The target is the bifunctional chorismate mutase/prephenate dehydratase (pheA) of Buchnera aphidicola subsp. Baizongia pistaciae: MTLKNALLAFRNAINILDKNLINLLAKRKQLSLNIAHTKVKNNYPVRDIEREQMLLKNLTILGEKHFLNKKYIESLFSIILEDSVLTQKKWIKKYNLNKYKLEKISFLGSFGSYSHLAAQKYAKKHSKILTDKIYKNFSDVITSVEQQQSTYAILPIENQSSGLIIEVYKLLQKTPLFIIGNIYIHANHCLLAKKYTPILKIQKIYSHIQPFKQCSKFISLFPNWKLSNTTSTSEAIQHVAKENDNTIAALGNESYGELNKLEVIAKNISNKRNNITQFIILAQKKTYITNKKTHLKTIILISKKNENCEKIIRNILHKNKITLLKLKYYVTSKVLLEKIFFIEIENIYCIKHILKQFTIEIKCIKILGCF

The starting binder is a nanobody of 121 residues: QVQLVESGGGVVQPGRSLRLSCAASGFTFWDYSMGWYRQAPGKQRELVASIRSGGDFTDYAFSVKGRFTISRDNSKNTMYLQMNSLKPEDTAVYYCARGYSFGDEFWFGVWGQGTQVTVSS

This is the structural model for those sequences.
Amino acid sequence: MTLKNALLAFRNAINILDKNLINLLAKRKQLSLNIAHTKVKNNYPVRDIEREQMLLKNLTILGEKHFLNKKYIESLFSIILEDSVLTQKKWIKKYNLNKYKLEKISFLGSFGSYSHLAAQKYAKKHSKILTDKIYKNFSDVITSVEQQQSTYAILPIENQSSGLIIEVYKLLQKTPLFIIGNIYIHANHCLLAKKYTPILKIQKIYSHIQPFKQCSKFISLFPNWKLSNTTSTSEAIQHVAKENDNTIAALGNESYGELNKLEVIAKNISNKRNNITQFIILAQKKTYITNKKTHLKTIILISKKNENCEKIIRNILHKNKITLLKLKYYVTSKVLLEKIFFIEIENIYCIKHILKQFTIEIKCIKILGCF
Amino acid sequence: QVQLVESGGGVVQPGRSLRLSCAASGFTFWDYSMGWYRQAPGKQRELVASIRSGGDFTDYAFSVKGRFTISRDNSKNTMYLQMNSLKPEDTAVYYCARGYSFGDEFWFGVWGQGTQVTVSS
């Protein structure tokens, strides 16, 4: 009885210690994953033999201070270190597979265009490494994803100064693809020239029509400047970068200027602050949110000839206590007075009920995406 | 077959007017932005004016603003360029183009044959 009780007490004490050992090993494993993140970021190798040997040496010294056998400590920590290396290798292999799984993002534009910047921003936001595919029209961008040649498409839908990109909205009516996210790009025009170009030596500015219009107040400060139109801001920047001439400059975006080794002579020279372009991301897969507490949004297309359609939409949303985030429309025919509405609403728990109400009062409705 | 056919070019005296037309066929005209480009001898092709598919946004080169007007008639699949107060500097081959325009990005990939406009005194 007494001996049996003493043994049970010692076994209980050992169980408590074993739980603590497991917790410490789990914490150590999490630190190994953090180390893998750092090694990928800085391009370091996973295995560091000198570090591992030094660590084992120090641990055996520490273990001997606590009356633990050297061979025992070496064996124990060799197992722990090999698990750490394996854990890091598995994580890096998975990270590299995602990087090189050949996921592609399609867009219309060029390297350095706002579409390209939007693609890069999407990739960074979602921790993805994507291969860029550039097309000459929006239809081909969308088709590339429909045919599974690319995973994602990114397309502009609105610019603050030029409004809706109607051509994209028309394609959204036809495509089975879904909107899975959006990206906002700020168009900040810069005066760009070769390094060490004094602003007072500049005689000729290259750019597209739109930046010249958007920067007209700044340009008016230099009435002797000659303005030369190019087909794009990217073309203007490339031209200035190629020429060995310190009397010319370009209007364009800072990022593309930097890629072409041009210096920013002046920033934020637009008449209006923050000209924003909204981009959407298209993919084949649907994502429906069934969680009552999510703060995602749903994008819905509605076509109708009724002048009262906006009021009907707002009434349905109000009755169901659904937040309207955005409502936009365009006219498809002035003769038929047909309007196409695009609405963004806050996530809803009973989307089928709301769709039923819309279908009863508004006959043509399509869900474009939930994200 | 996608086609853009320009017409209305000619020889005029300075200060006079011309109206260019671009007849489009082989595609859904309403789905695209349209533009007028010009190329003078020995110079690069430049955008003169652009108009979006709904006609709701137009843009002009500084050298032609206030003198030229772009318009489109989607029912006739035709784009126009009204050129008033013509100058010798406006002498060029004028091209119709189909594509996309948004913000400061312009992507025109289909071109017409061009029509000659000559302004001489």
């Amino acid at each position: 009885m007494t001996l049996k009780n003493a043994l049970l007490a010692f076994r209980n004490a050992i169980n408590i210690l074993d739980k603590n050992l497991i917790n410490l090993l789990a914490k150590r494993k999490q630190l190994s994953l953090n180390i893998a993140h750092t090694k990928v970021k800085n391009n370091y190798p996973v295995r560091d033999i000198e570090r591992e040997q030094m660590l084992l040496k120090n641990l055996t010294i520490l273990g001997e201070k606590h009356f633990l056998n050297k061979k025992y400590i070496e064996s124990l920590f060799s197992i722990i270190l090999e698990d750490s290396v394996l854990t890091q290798k598995k994580w890096i292999k998975k990270y590299n597979l995602n990087k090189y799984k050949l996921e592609k993002i399609s867009f219309l534009g060029s390297f350095g265009s706002y579409s390209h910047l939007a693609a890069q921003k999407y990739a960074k936001k979602h921790s993805k490494i994507l291969t860029d595919k550039i097309y000459k029209n929006f239809s081909d961008v969308i088709t590339s994803v429909e045919q599974q040649q690319s995973t994602y498409a990114i397309l502009p839908i609105e610019n603050q100064s030029s409004g809706l990109i109607i051509e994209v909205y028309k394609l959204l009516q036809k495509t089975p693809l879904f909107i899975i996210g959006n990206i906002y790009i700020h168009a900040n025009h810069c005066l760009l020239a070769k390094k060490y170009t004094p602003i007072l030596k500049i005689q000729k500015i290259y750019s597209h029509i739109q930046p010249f219009k958007q920067c007209s107040k700044f340009i008016s400060l230099f009435p002797n400047w000659k303005l030369s139109n190019t087909t794009s801001t990217s073309e203007a920047i490339q031209h200035v970068a190629k020429e060995n001439d310190n009397t010319i400059a370009a209007l364009g975006n800072e990022s593309y200027g930097e890629l072409n080794k041009l210096e920013v002579i002046a920033k934020n020279i637009s008449n209006k602050r923050n000209n924003i372009t909204q981009f959407i991301i298209l993919a084949q897969k649907k994502t429906y949110i069934t969680n009552k507490k999510t703060h995602l949004k749903t994008i819905i297309l509605i076509s109708k000839k009724n002048e009262n359609c906006e009021k009907i939409i707002r009434n349905i949303l109000h009755k169901n206590k659904i937040t309207l985030l955005k409502l936009k429309y365009y006219v498809t025919s002035k003769v038929l007075l047909e309007k196409i509405f695009f609405i963004e609403i806050e996530n809803i728990y009973c989307i089928k009920h709301i769709l039923k109400q819309f279908t009863i009062e508004i006959k043509c409705i399509k869900i474009l995406g939930c994200f | 077959q996608v086609q853009l056919v320009e017409s209305g070019g000619g020889v005029v005296q300075p200060g006079r007017s011309l109206r260019l037309s671009c007849a489009a066929s082989g595609f859904t005209f309403w789905d695209y932005s349209m533009g007028w480009y010009r190329q003078a001898p020995g110079k690069q092709r430049e955008l003169v004016a652009s108009i979006r598919s709904g006609g709701d946004f137009t843009d002009y080169a500084f050298s032609v603003k206030g003198r030229f007007t772009i318009s489109r008639d989607n029912s006739k699949n035709t784009m126009y360029l009204q050129m008033n107060s013509l100058k010798p500097e406006d002498t060029a081959v004028y091209y119709c183009a189909r594509g996309y325009s948004f913000g400061d990005e312009f992507w025109f990939g289909v071109w017409g044959q061009g029509t000659q406009v000559t302004v001489s005194s």

Numbering runs sequentially along each chain and follows no antibody scheme. Every structure here is a computed model, and every effect on binding is estimated from such models rather than measured.

The site includes a nonpolar patch formed by target L108, F138, P156 and I165, which the binder's CDR3 covers with Y100, F102 and W107. CDR2 and CDR3 both hydrogen bond to target S162, while CDR1 faces the charged target pair E167 and K170. Another stretch of the target, around H208 and Q210, meets binder F106 and part of the framework. Each mutant is compared with the reference, meaning the best design so far, which at first is the starting binder.

The binder with G103Q is predicted to be a far weaker hit than the reference. Binder G103, in CDR3, hydrogen bonds through its backbone to target S162. With glutamine there, the complex cannot be modelled reliably, so there are no new contacts to compare. Glycine takes up little room and allows backbone angles that other residues resist, and either property may matter here. The glycine stays.

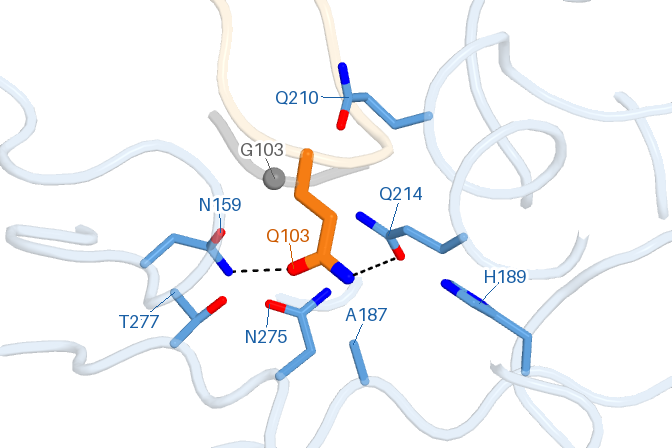
G103Q is shown with the old side chain in gray, the new one in orange, and target residues including N159, H189 and Q210 in blue. Each close-up shows one of several predicted models, with close polar atoms joined by dashes; the text goes by what most predictions agree on, which may be fewer bonds.

Y100K in the binder is expected to lower affinity for the target sharply. In the reference, this CDR3 tyrosine lies against target L108, N137, F138 and E167 and hydrogen bonds to the backbone of F138. The lysine mutant has no trustworthy placement on the target. A flexible, charged chain is probably a poor substitute for a broad ring on this partly nonpolar surface, even with an acidic target residue nearby. Y100 is retained.

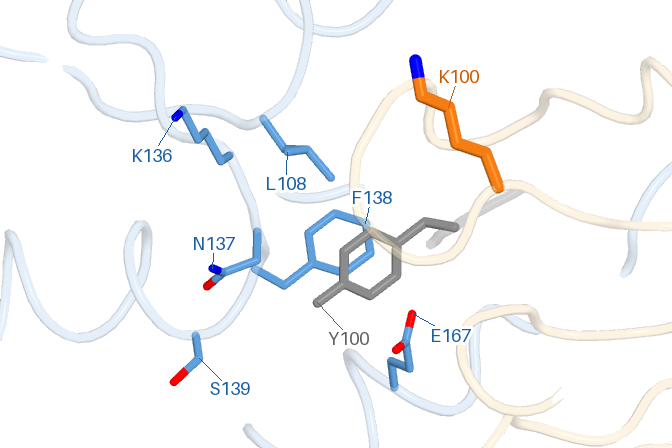
Y100K is shown with target L108, N137, F138 and E167.

The binder bearing F102M is modelled to engage the target far less tightly than the reference does. Binder F102 sets its ring against target F138, P156 and I165, whereas the methionine mutant yields no dependable binding geometry. Methionine is also nonpolar, which suggests that this CDR3 position needs the shape and rigidity of a ring as well as hydrophobicity. The mutation is dropped.

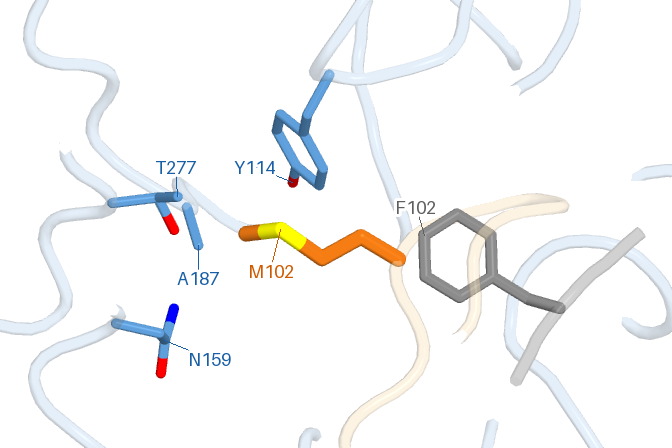
F102M is shown with target Y114, N159, A187 and T277, with the old binder laid onto the new pose.

Scoring F102W suggests better binding to the target. Tryptophan keeps the contacts with target F138, P156 and I165 and also reaches L108. Elsewhere, binder D59 gains a hydrogen bond to target Q210, and binder E105 loses one to the backbone of target Y114. Taken with the methionine result, this implies that the patch favors an aromatic side chain and that the larger indole covers it more fully. This mutant becomes the reference.

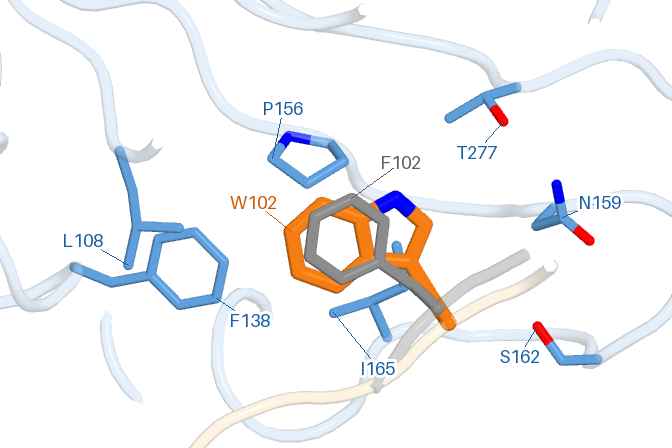
F102W is shown among target L108, F138, P156 and I165.

With F106W, the binder is predicted to be a comparable hit to the reference. Binder F106, in CDR3, touches target H208 and Q210, while tryptophan touches only H208. In CDR1, binder Y32 gains a hydrogen bond to target E167 as S33 loses one, and D31 replaces W30 against target K170. The larger ring apparently finds no useful extra surface here, and the reference is unchanged.

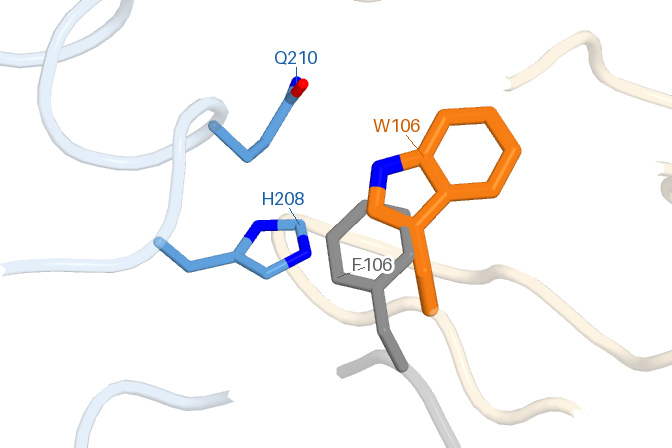
F106W is shown beside target H208 and Q210.

R52M in the binder is expected to leave affinity for the target about intact. The CDR2 arginine hydrogen bonds to the backbone of target S162 and L164. Methionine gives up those bonds and simply rests against S162. The CDR1 contacts rearrange, and binder L47 comes against target I209. New packing may offset the lost bonds, or those bonds may be worth little more than the bonds to water that they replace. The reference keeps R52.

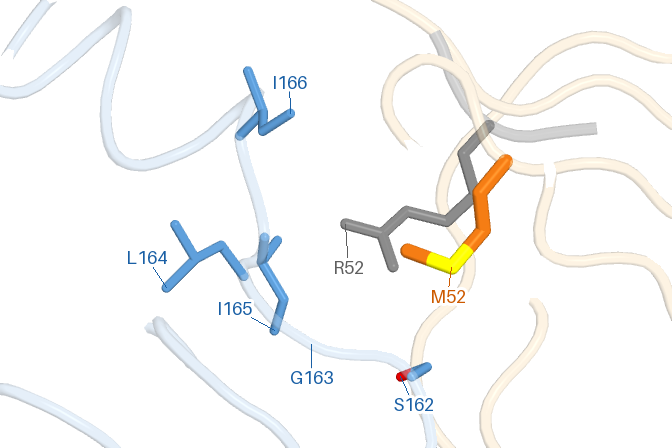
R52M is shown along the target segment from S162 to I166.

The binder bearing both D59Y and D104T is predicted to engage the target slightly less tightly than the reference does. In CDR2, D59 has a hydrogen bond to target Q210 and a salt bridge to target K213. Tyrosine still bonds to Q210 and leans on it, but cannot form the salt bridge. In CDR3, threonine at 104 trades contact with target H189 and P211 for Q214, and binder E105 and F106 draw away from target Y114 and H208, respectively. The lost charge pair may contribute, but the two mutations cannot be judged separately. Neither is kept.

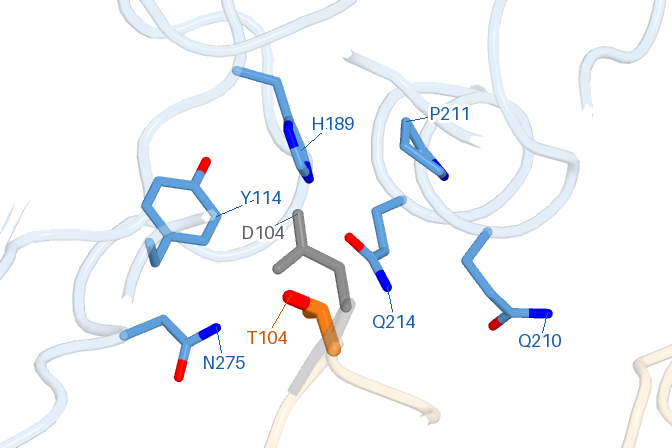
D104T is shown with target residues including H189, P211 and Q214.

Scoring F106Y together with G109D suggests better binding to the target. Both lie in CDR3. Tyrosine at 106 preserves the phenylalanine's contacts with target H208 and Q210. Binder G109 has no consistent partner, whereas aspartate reaches target K136, and framework Q44 also comes against target H239. An acid beside a lysine is plausibly favorable, although no salt bridge appears and neither mutation can be credited alone. Both pass into the new reference.

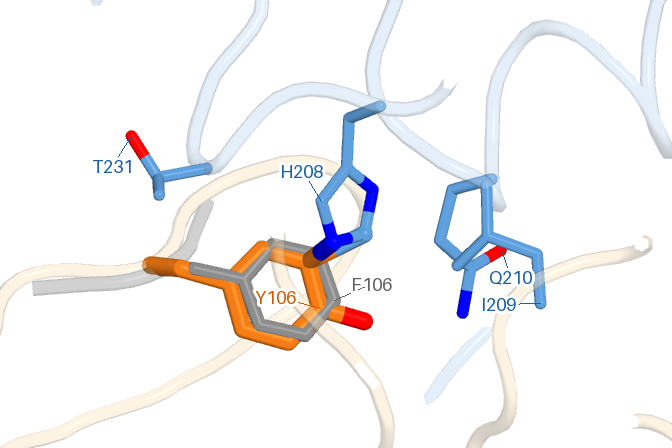
F106Y is shown with target H208, I209, Q210 and T231.

The binder with W107Y is computed to be a weaker hit than the reference. This CDR3 tryptophan spans target L108, G109, S110 and S113, but tyrosine reaches only target L108 and G109. The binder shifts, gaining a hydrogen bond from its Y37 to target K213 while losing CDR1 hydrogen bonds to target E167 and K170. The full width of the indole seems to help seat the loop, and W107 stays.

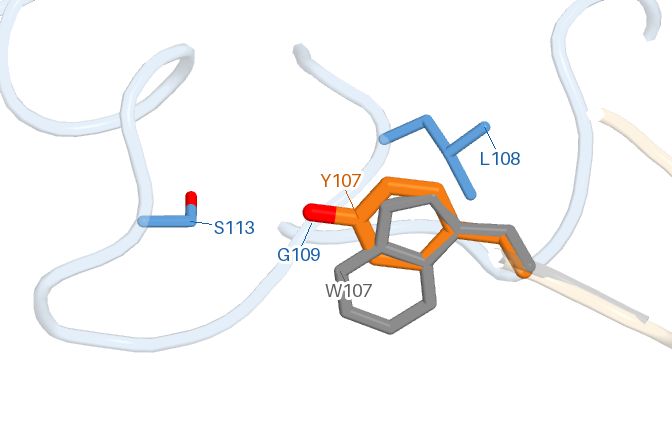
W107Y is shown with target L108, G109 and S113, with the old binder superimposed on the new pose.

W30D in the binder is expected to raise affinity for the target slightly. The CDR1 tryptophan lies against target K170 and T332 and hydrogen bonds to K170 through its backbone. Aspartate keeps only the backbone bond, and framework contacts with target T231 and H239 also disappear. These losses do not explain a gain. One possibility is that a negative charge suits a region bearing target K170, K174 and K334. The mutation is carried forward.

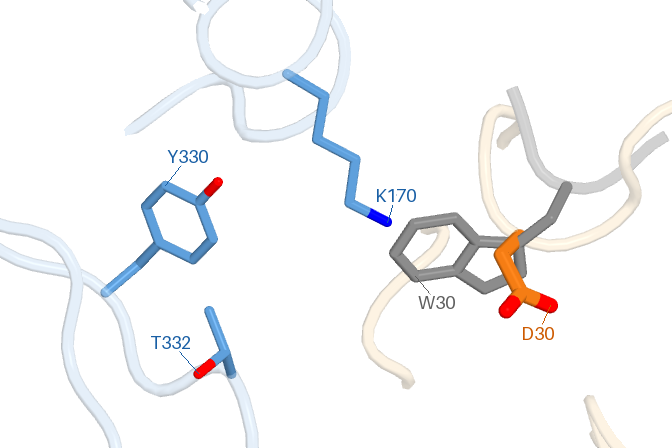
W30D is shown near target K170, Y330 and T332.

The binder bearing G54R is modelled to engage the target about as tightly as the reference does. G54, in CDR2, makes no lasting contact, while arginine lies along target I166 and hydrogen bonds to the backbone of target V331. However, the binder moves. Its D31 gains a salt bridge to target K170, but S33 and R52 lose hydrogen bonds and F57 leaves target S162. The gains and losses appear to cancel, and the arginine is not adopted.

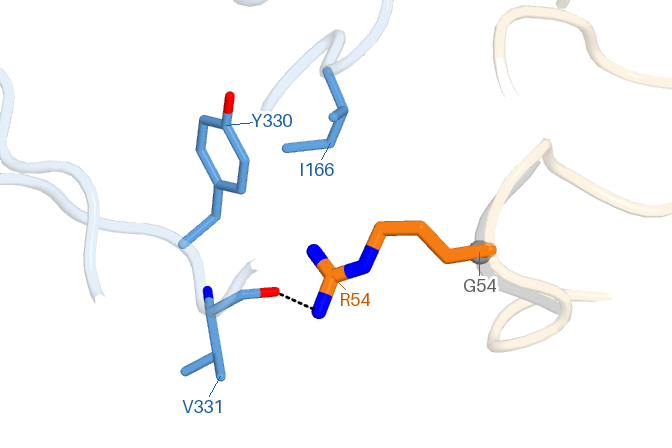
G54R is shown with target I166, Y330 and V331, with the old binder laid onto the new pose.

Scoring W102S suggests far poorer binding to the target. In the current reference, binder W102 contacts target F138, P156, N159 and I165, of which serine retains only P156. The binder changes position, and its Y100 and G103 lose their hydrogen bonds to target F138 and S162. This agrees with the other mutants at 102, and a large aromatic group probably holds the neighboring loop residues in place as well as covering the patch. W102 remains.

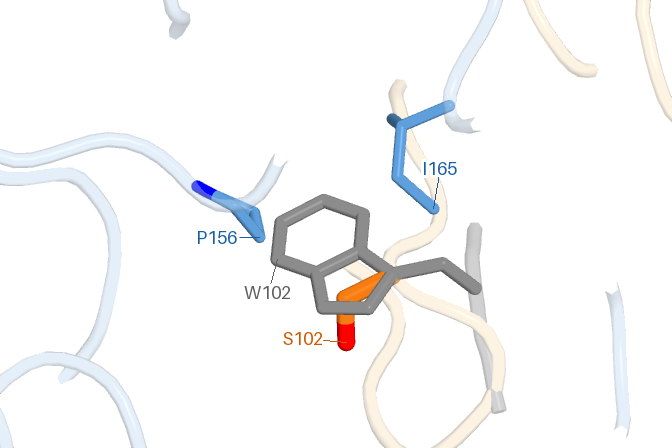
W102S is shown with target P156 and I165, with the old binder overlaid on the new pose.

With G54E, the binder is predicted to be a slightly stronger hit than the reference. Where glycine has no regular partner, glutamate fits against target I166, K170 and T332, forms a salt bridge with K170, and hydrogen bonds to both the backbone and the side chain of target S333. Binder D56 also settles against target I166. Arginine reaches this area too, without a net benefit, so the advantage probably comes from matching the lysine's charge without displacing the binder. This mutant becomes the reference.

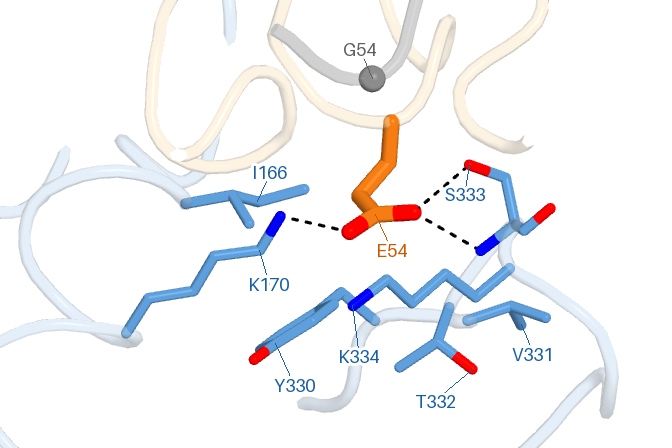
G54E is shown among target I166, K170, T332 and S333.

E105L in the binder is expected to lower affinity for the target greatly. The CDR3 glutamate only grazes target Y114, Q210 and Q214. Leucine instead lies against target L108 and F138, and the binder shifts. Binder D31 switches its salt bridge from target K174 to K170, D59 gains a hydrogen bond to target Q210, and R52 and S53 lose hydrogen bonds to target L164 and E167. Leucine may compete for the patch that the CDR3 aromatics already use, so even a residue with little contact can matter to the arrangement of a loop. E105 is kept.

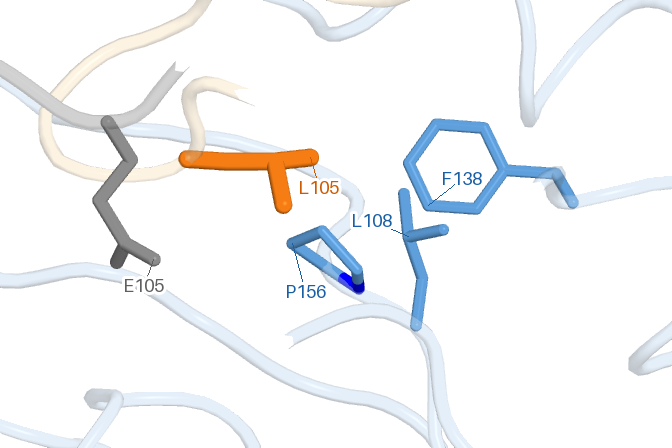
E105L is shown with target L108, F138 and P156, with the old binder laid onto the new pose.

The best design of the series carries W30D, G54E, F102W, F106Y and G109D. It is predicted to bind far better than the starting binder, and its interface is modelled with confidence.

Its sequence is: QVQLVESGGGVVQPGRSLRLSCAASGFTFDDYSMGWYRQAPGKQRELVASIRSEGDFTDYAFSVKGRFTISRDNSKNTMYLQMNSLKPEDTAVYYCARGYSWGDEYWFDVWGQGTQVTVSS

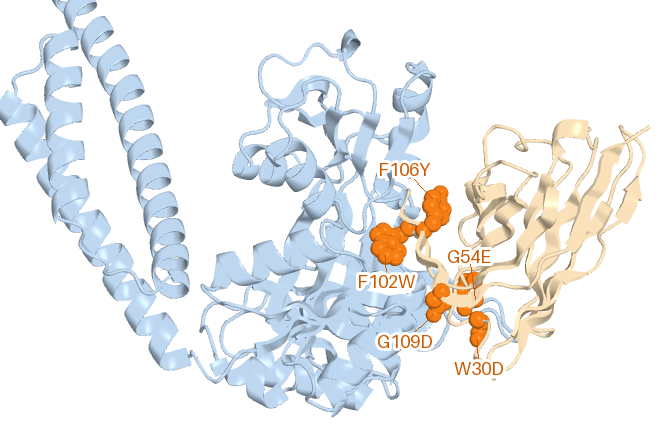
The whole final complex is shown with the target in pale blue, the binder in pale orange, and the side chains that differ from the start as orange spheres.

For this target, the predictions favor an aromatic CDR3 spread over target L108, F138, P156 and I165. On the binder, that means tyrosine at 100 and tryptophan at 102 and 107, with glycine kept at 103 and glutamate at 105. Binder Y106 and D109 are favored as a pair, facing target Q210 and K136.

Around this core, the predictions give a small edge to acidic binder residues near target lysines. In the final model, binder D30 pairs with target K334 and binder E54 with target K170, alongside the unmutated D31 with target K174. There is some freedom at binder positions 52 and 106, where methionine and tryptophan, respectively, are tolerated. The changes the predictions most clearly argue against are removing or shrinking the rings at 100, 102 and 107, putting a side chain such as glutamine at 103, and placing a nonpolar residue such as leucine at 105.